# A nanobody against a Rap1a immunity protein domain

The target is the Rap1a immunity protein domain-containing protein from Mesorhizobium.

Target sequence: MQSVGTAIALVIVSVGTAGADGKSSREAYDTCLTDGMVKFKDLCEPADQIAEAVVIGCNPQLYSLLTFLEHLKVSDLVKLAAQARHTKADQIMSLLLEYRLQHPCQ

Starting nanobody, numbered sequentially along its chain: QVQLVETGGGLVQAGGSLRLSCATSGFISSSDEAGWYRQAPGKERELVASIFFDDIILYADSVKGRFTISRDNAKNTISLEMNSLKPDDTAVYYCNIFDMDTGRRSNWGQGTQVTVSS

The two are predicted to dock like this:
């Protein structure tokens, strides 16, 4: 039984390791983030709150992707997940703010 | 199949700096995960720094702010810049890559010794 993989799987059971390999799992995470951003792009909520909601909604895909890093301790994987969410939330917030320059909220 | 060679280790005084390099025999994709690990005598190998796709980076708490991981995909190299070195940083340092295209990890290399004297 893979101790690290088991712990990650328990956290993200709903995704069930969507990809058979690391590449497809990464694409699933990227697609989840893109779909979330597009779905909410025209909402007038604060951009940081939309970005946070999008990255949290993609946690299953993120954790499925991280199961491929089996040599990392669970504590390191938790930290890496947090860093990934932070990095992606910043990127999404920046894109939303740029979008709003061309599409002002009413 | 990726082969890894670590270089750049040596003996340095506390407070000094070193730059480690990891040369790979194959192409490093921007999507690959790469990491630096270290093992001191009598201790388990531990993660020092990891660089993930889109330059998502994790540092061990003990090195955060002092070490910088980077990669140069054009040169097929992964580097670790180590500043403000402490005797506790003494270890053999190894790099490792997860190849997202094949789903395989590289084998561990010989590593490079870093020794920090007080």
């Amino acid at each position: 039984m893979q101790s690290v993989g088991t712990a990650i799987a328990l956290v993200i059971v709903s995704v069930g390791t969507a990809g058979a390999d690391g590449k497809s799992s990464r694409e699933a995470y990227d697609t989840c983030l893109t779909d979330g951003m597009v779905k909410f792009k025209d909402l007038c909520e604060p951009a940081d709150q939309i970005a946070e909601a999008v990255v949290i909604g993609c946690n299953p895909q993120l954790y499925s992707l991280l199961t491929f890093l089996e040599h990392l301790k669970v504590s390191d994987l938790v930290k890496l997940a947090a860093q990934a969410r932070h990095t992606k939330a910043d990127q999404i917030m920046s894109l939303l703010l740029e979008y709003r320059l061309q599409h002002p909220c009413q | 199949q990726v082969q890894l060679v670590e270089t750049g280790g040596g003996l340095v005084q506390a407070g000094g700096s070193l730059r480690l390099s990891c040369a790979t025999s194959g192409f490093i994709s921007s999507s690959d995960e790469a990491g630096w690990y270290r093992q001191a005598p009598g201790k388990e190998r531990e993660l020092v720094a990891s660089i993930f796709f889109d330059d998502i980076i994790l540092y061990a708490d003990s090195v955060k702010g002092r070490f910088t991981i980077s990669r140069d995909n054009a040169k097929n190299t992964i580097s670790l810049e180590m500043n403000s070195l402490k005797p506790d940083d003494t270890a053999v340092y190894y790099c490792n890559i997860f190849d997202m295209d094949t789903g395989r990890r590289s084998n561990w290399g010989q590593g490079t010794q870093v020794t920090v004297s007080s």

All structures and outcomes described here are computed predictions, and none has been measured in an experiment.

## CDR2 and CDR3 against the target helices

The first mutant changes the binder's Phe53 to His and Ile57 to Thr in CDR2, and Arg105 to Thr in CDR3. Phe53 rests on target Arg26, Tyr29 and Leu65, Ile57 grazes target Gln83, and Arg105 hydrogen-bonds to target His71. The set is predicted to be neutral, so the starting design remains the parent sequence. His53 keeps the Arg26 contact and hydrogen-bonds to target Asp30, while Thr57 still skims Gln83 and Thr105 touches His71 without a hydrogen bond. The new polar contact may offset what is lost.

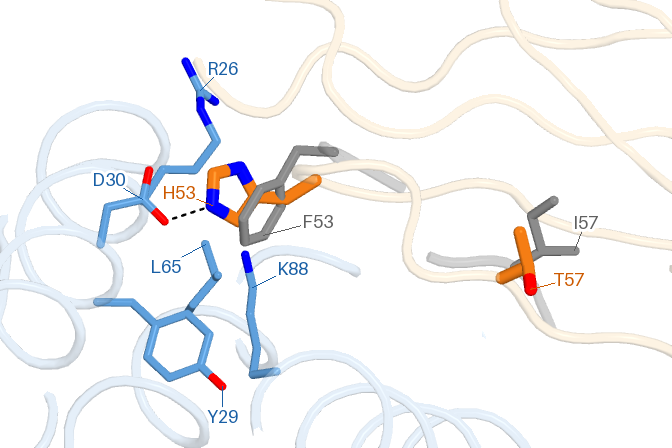
Phe53 to His and Ile57 to Thr, with old side chains in gray, new ones in orange, and target Arg26, Tyr29, Asp30, Leu65 and Lys88 in blue. Dashes in these pictures mark polar contacts in a single prediction; the discussion ignores those that don't recur across predictions.

Leu58 to His in CDR2 comes with Met100 to Asn in CDR3. The leucine lies against target Asp76, Lys79 and Leu80, and the methionine against target Gly22 and Leu65. This mutant is far inferior by the score and cannot be placed reliably on the target. Making two hydrophobic contacts polar probably weakens the packing, though the share of each is unknown.

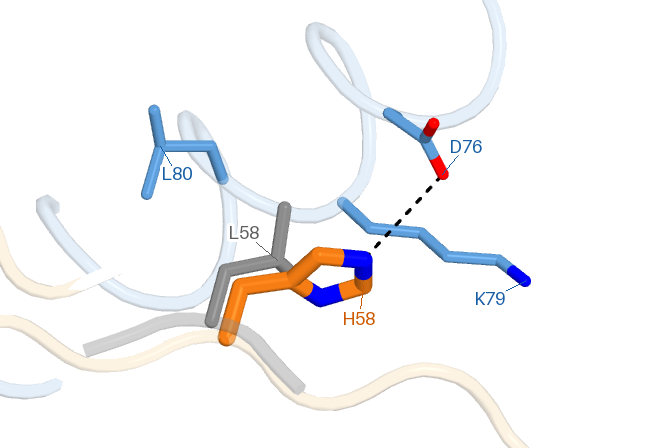
Leu58 to His beside target Asp76, Lys79 and Leu80.

The next mutant combines Asp54 to Ile in CDR2 with Phe98 to Tyr in CDR3. Asp54 forms a salt bridge with target Lys88 but sits near the like charge of target Asp30, and Phe98 contacts target Phe68. The pair is predicted to be deleterious, and no dependable complex emerges. A branched, nonpolar residue may suit position 54 poorly, but this comparison cannot separate the substitutions.

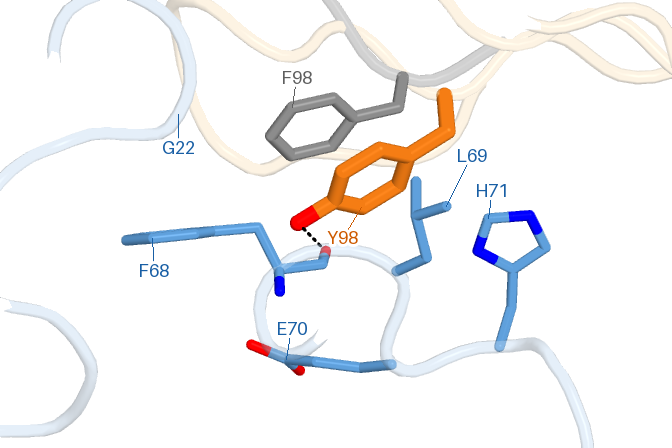
Phe98 to Tyr near target Gly22 and the stretch from Phe68 to His71.

Ile56 to Tyr in CDR2 is paired with Asp101 to Glu in CDR3. Ile56 sits on Gln83, Ala84 and Thr87 of a target helix, whereas Asp101 only brushes target Lys23. By the score, the result is inferior to the parent sequence. Its binding geometry is uncertain, but the tyrosine ring may be too large for the space that isoleucine fills.

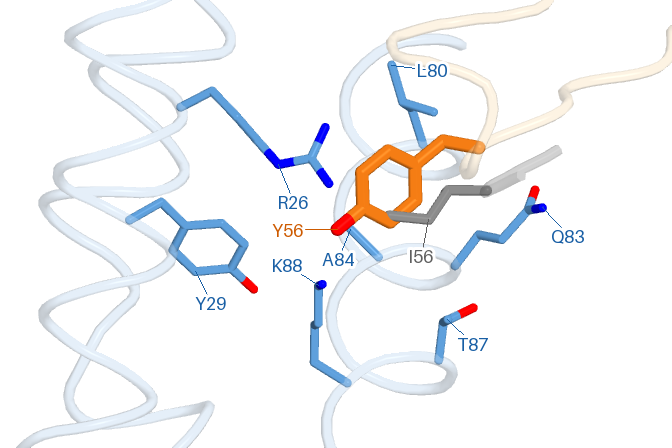
Ile56 to Tyr among target residues including Leu80, Gln83, Ala84, Thr87 and Lys88.

Ile56 to Ser and Ile57 to Asn alter the same helix contact and its neighbor, which just reaches target Gln83. The prediction is strongly deleterious, with no well-defined placement of the binder. Since Ile56 makes the fuller contact, loss of its nonpolar surface is the likelier cause, although Asn57 could also disturb the loop.

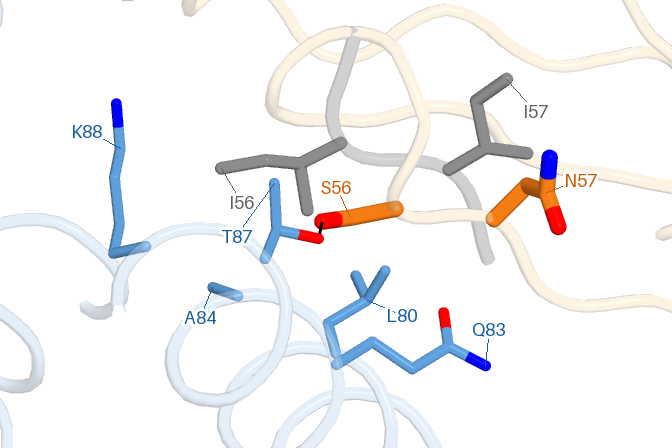
Ile56 to Ser and Ile57 to Asn opposite target Leu80, Gln83, Ala84, Thr87 and Lys88.

## The Leu69 loop and the helix facing CDR2

Glu33 to Gln, on its own, removes a charge from a CDR1 residue that leans on target Leu69. The substitution is predicted to be neutral and is not retained. Glutamine, nearly identical in shape, makes the same contact, suggesting that the charge matters little in this setting.

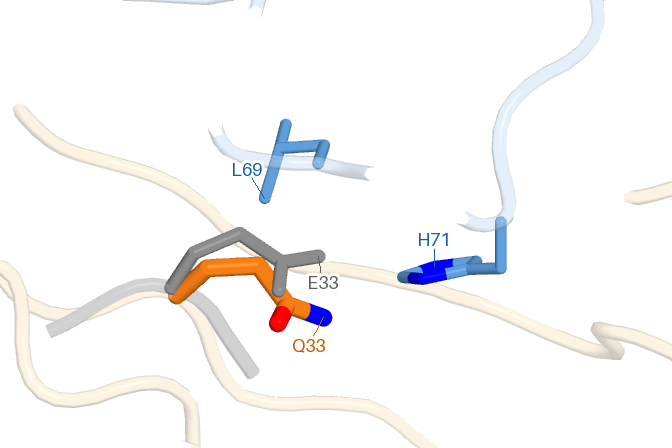
Glu33 to Gln beside target Leu69 and His71.

In CDR2, Ile56 to Val shortens the side chain on target Gln83, Ala84 and Thr87, while Leu58 to Lys puts a charge where leucine meets target Asp76, Lys79 and Leu80. The mutant proves far inferior by the score, and its contacts cannot be assigned with confidence. Lysine could in principle pair with Asp76, but repulsion from Lys79 and poorer hydrophobic packing at both positions may outweigh that.

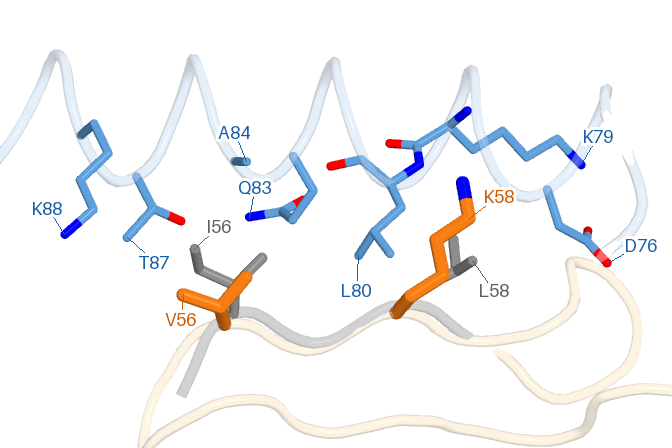
Ile56 to Val and Leu58 to Lys, overlaid on the parent's pose, with target Asp76, Lys79, Leu80, Gln83, Ala84 and Thr87.

Phe53 to Asp and Ile56 to Asn replace the ring lying on target Arg26, Tyr29 and Leu65 and the aliphatic chain lying on target Gln83, Ala84 and Thr87. Together they are predicted to be deleterious. No trustworthy arrangement is found, but any attraction between Asp53 and target Arg26 presumably fails to repay the lost nonpolar contacts.

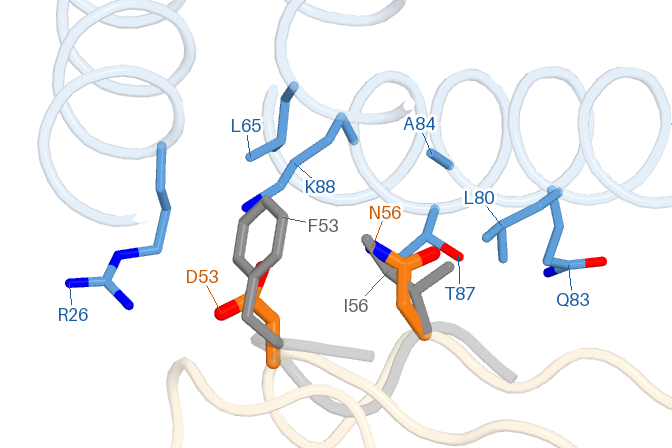
Phe53 to Asp and Ile56 to Asn, overlaid on the parent's pose, with target Arg26, Leu65, Gln83, Ala84 and Thr87.

## Around target His71 and Lys88

Ser30 to Asp, at a CDR1 position with no persistent target contact, now accompanies Phe98 to Tyr, whose original ring touches target Phe68. This mutant is superior by the score and becomes the parent sequence. The binder's Asp30 finds no regular partner, but Tyr98 spreads across target Phe68, Leu69 and His71. That wider contact plausibly helps, although an indirect effect of Asp30 is possible. The result also points to Ile54 as the likelier liability in the earlier mutant containing Tyr98.

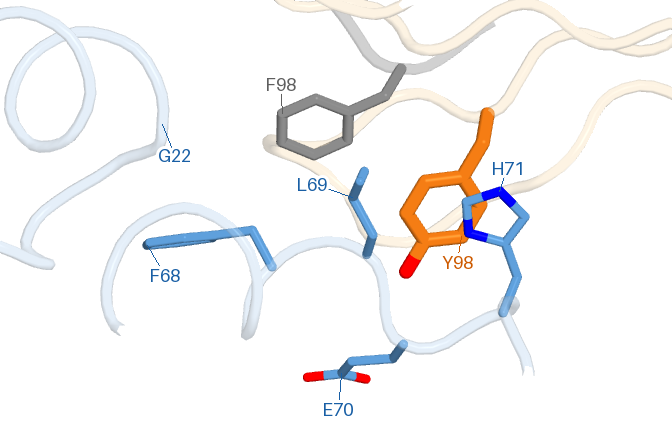
Phe98 to Tyr with target Gly22, Phe68, Leu69, Glu70 and His71.

Asp55 to His is a lone substitution at a CDR2 residue that, in the new parent sequence, forms a salt bridge with target Lys88. It is predicted to be strongly deleterious, leaving the binder without a reliable orientation. A mostly uncharged imidazole cannot replace a carboxylate opposite lysine, so the lost ion pair is a likely cause, perhaps along with the added bulk.

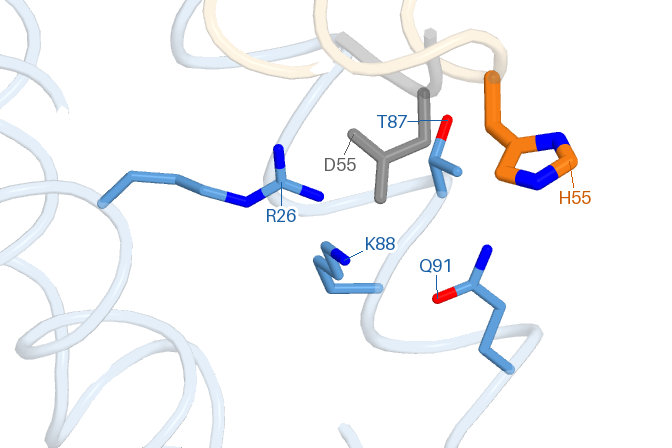
Asp55 to His near target Arg26, Thr87, Lys88 and Gln91.

Glu33 to Leu is combined with Leu58 to Gly. Glu33 now hydrogen-bonds to target His71 as well as touching Leu69, and Leu58 still covers target Asp76, Lys79 and Leu80. By the score, the combination is far inferior. The modelled complex is too uncertain to show why, but a leucine side chain cannot hydrogen-bond and glycine has no side chain to pack, so either loss could contribute.

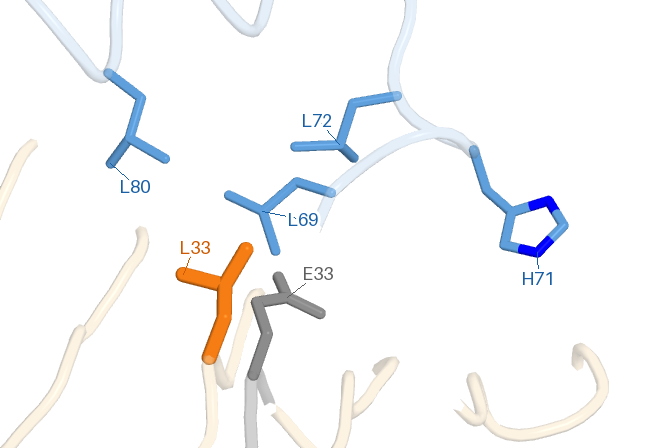
Glu33 to Leu near target Leu69, His71, Leu72 and Leu80.

## The margins of CDR3 and CDR1

Thr102 to Gly changes a CDR3 residue that has no lasting contact with the target. Predicted to be beneficial, it is carried into the parent sequence. Gly102 has no steady partner either, but its neighbors shift: binder Asp101 meets target Asp21, and binder Arg104 gains contact with target Phe68 and a salt bridge to Glu70. Meanwhile, binder Arg105 stops packing against target His71. Glycine's backbone freedom probably lets the loop settle more favorably.

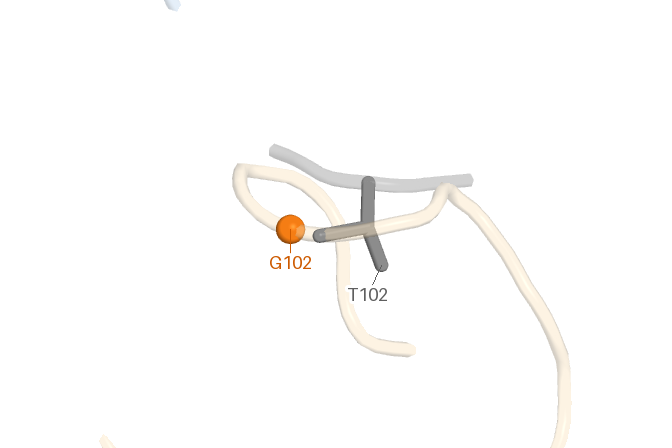
Thr102 to Gly, with no target residue near enough to be drawn.

Glu33 to Gln returns, this time with Ala34 to Val in CDR1. Glu33 touches target Leu69 and hydrogen-bonds to His71, while Ala34 makes no consistent contact. The mutant is far superior by the score, and both substitutions are kept. Gln33 preserves the His71 bond, and Val34 stays out of regular contact. Binder Asp32 and Asp54 replace Asp55 as salt-bridge partners of target Arg26, binder Phe52 takes over target Leu80 from Ile56, and Leu58 leaves target Asp76. Because Gln33 alone is neutral in the starting design, valine may be repositioning the loops from within, but the background has changed and neither substitution can take sole credit.

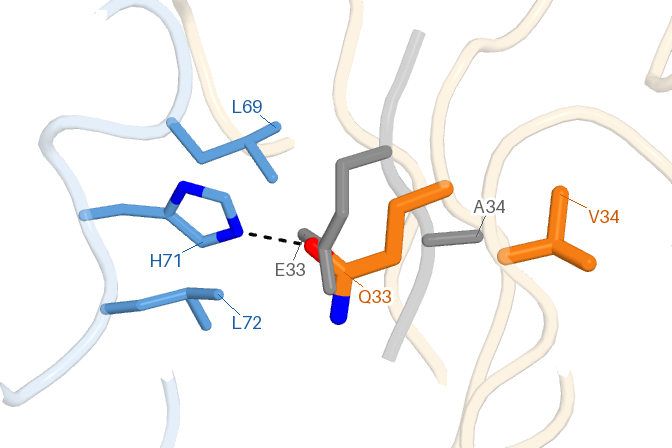
Glu33 to Gln and Ala34 to Val beside target Leu69, His71 and Leu72.

## The Leu80 helix and target Arg26

Leu58 to Gln alters the residue resting on target Lys79 and Leu80, and Ser106 to Ala alters a CDR3 residue in glancing contact with target His71. The predicted effect is strongly deleterious. Gln58 retains only Leu80, and Ala106 has no stable contact. Binder Arg104 also loses its salt bridge to target Glu70, although binder Asp101 picks up target Lys23. An amide probably covers this helix less well than leucine, but the CDR3 change may share the blame.

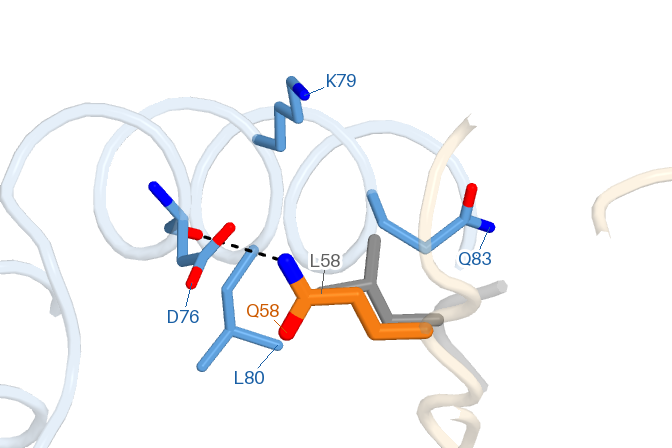
Leu58 to Gln opposite target Asp76, Lys79, Leu80 and Gln83.

Ser29 to Phe and Ser31 to Ala in CDR1 join Asp54 to Gly in CDR2. Neither serine engages the target steadily in the parent sequence, whereas Asp54 pairs with target Arg26. The trio is predicted to be beneficial and is adopted. Phe29 has no settled contact, and Ala31 and Gly54 only graze Arg26, so the contacts do not explain the gain. Glycine may relax the CDR2 turn in a way that isoleucine cannot.

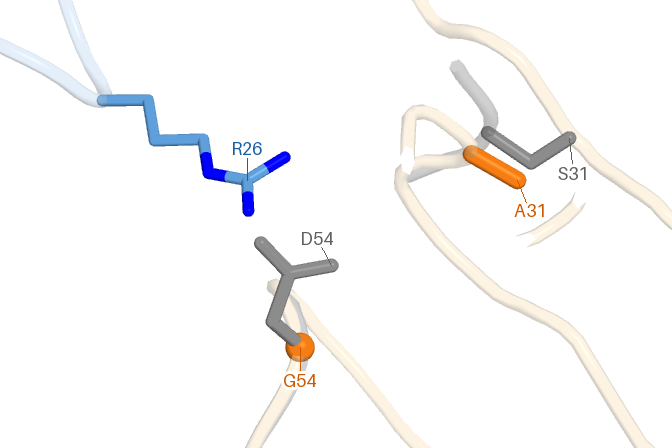
Asp54 to Gly and Ser31 to Ala around target Arg26.

Ile56 to Asp places a carboxylate where the binder's isoleucine lies across target Gln83, Ala84, Thr87 and Lys88. This mutant is far inferior by the score and is set aside. Asp56 trades that packing for a hydrogen bond to Thr87, while binder Asp55 loses its salt bridge to target Lys88 and binder Asp101 leaves target Asp21. New contacts from binder Gln33, Phe53 and the Ile57 backbone to target Leu69, Leu66 and Gln83, respectively, do not compensate. As a lone substitution, it gives the clearest sign that this patch prefers a nonpolar partner.

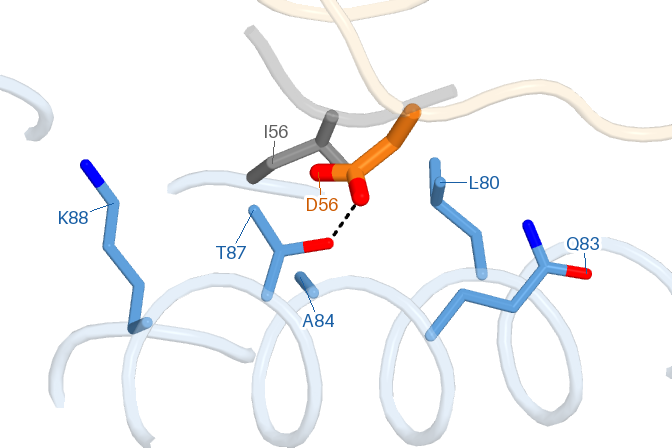
Ile56 to Asp against target Leu80, Gln83, Ala84, Thr87 and Lys88.

## The interface as a whole

The best design carries Ser29 to Phe, Ser30 to Asp, Ser31 to Ala, Glu33 to Gln, Ala34 to Val, Asp54 to Gly, Phe98 to Tyr and Thr102 to Gly. It is far superior to the starting design by the score, and its interface is predicted with confidence.

Final sequence: QVQLVETGGGLVQAGGSLRLSCATSGFIFDADQVGWYRQAPGKERELVASIFFGDIILYADSVKGRFTISRDNAKNTISLEMNSLKPDDTAVYYCNIYDMDGGRRSNWGQGTQVTVSS

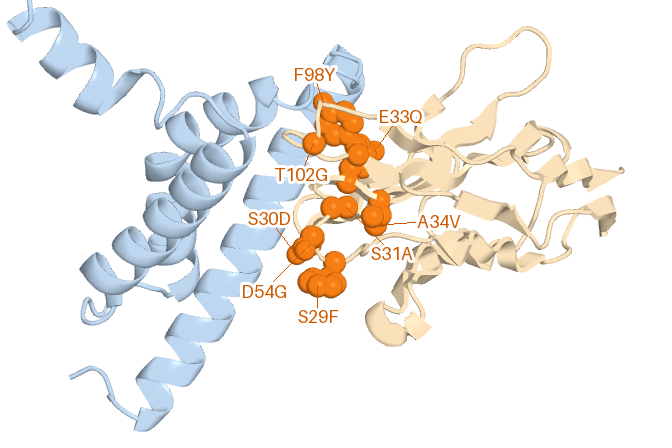
The whole final complex, with the target in pale blue, the binder in pale orange, and side chains that differ from the start as orange spheres.

The predictions favor a hydrophobic center. Medium-sized aliphatic side chains, the binder's Ile56 and Leu58, cover the target helix from Lys79 to Lys88, although Leu58 is only ever varied alongside other positions. Binder Phe52, Phe53, Tyr98 and Met100 gather around target Leu69, and Tyr98 also hydrogen-bonds to the backbone of target Phe68.

Around this center they favor complementary polar groups. Binder Asp55 pairs with target Lys88, Asp32 with target Lys23 and Arg26, framework Asp61 with target Lys79, and Arg104 with target Glu70, while Gln33 hydrogen-bonds to target His71. Glycine at binder position 102 appears to help through loop shape, as may Val34 and Gly54, whose effects are not isolated.

The changes to avoid, on these predictions, are polar, charged or bulky aromatic residues at binder position 56, polar or charged residues or glycine at 58, and loss of the carboxylate at 55.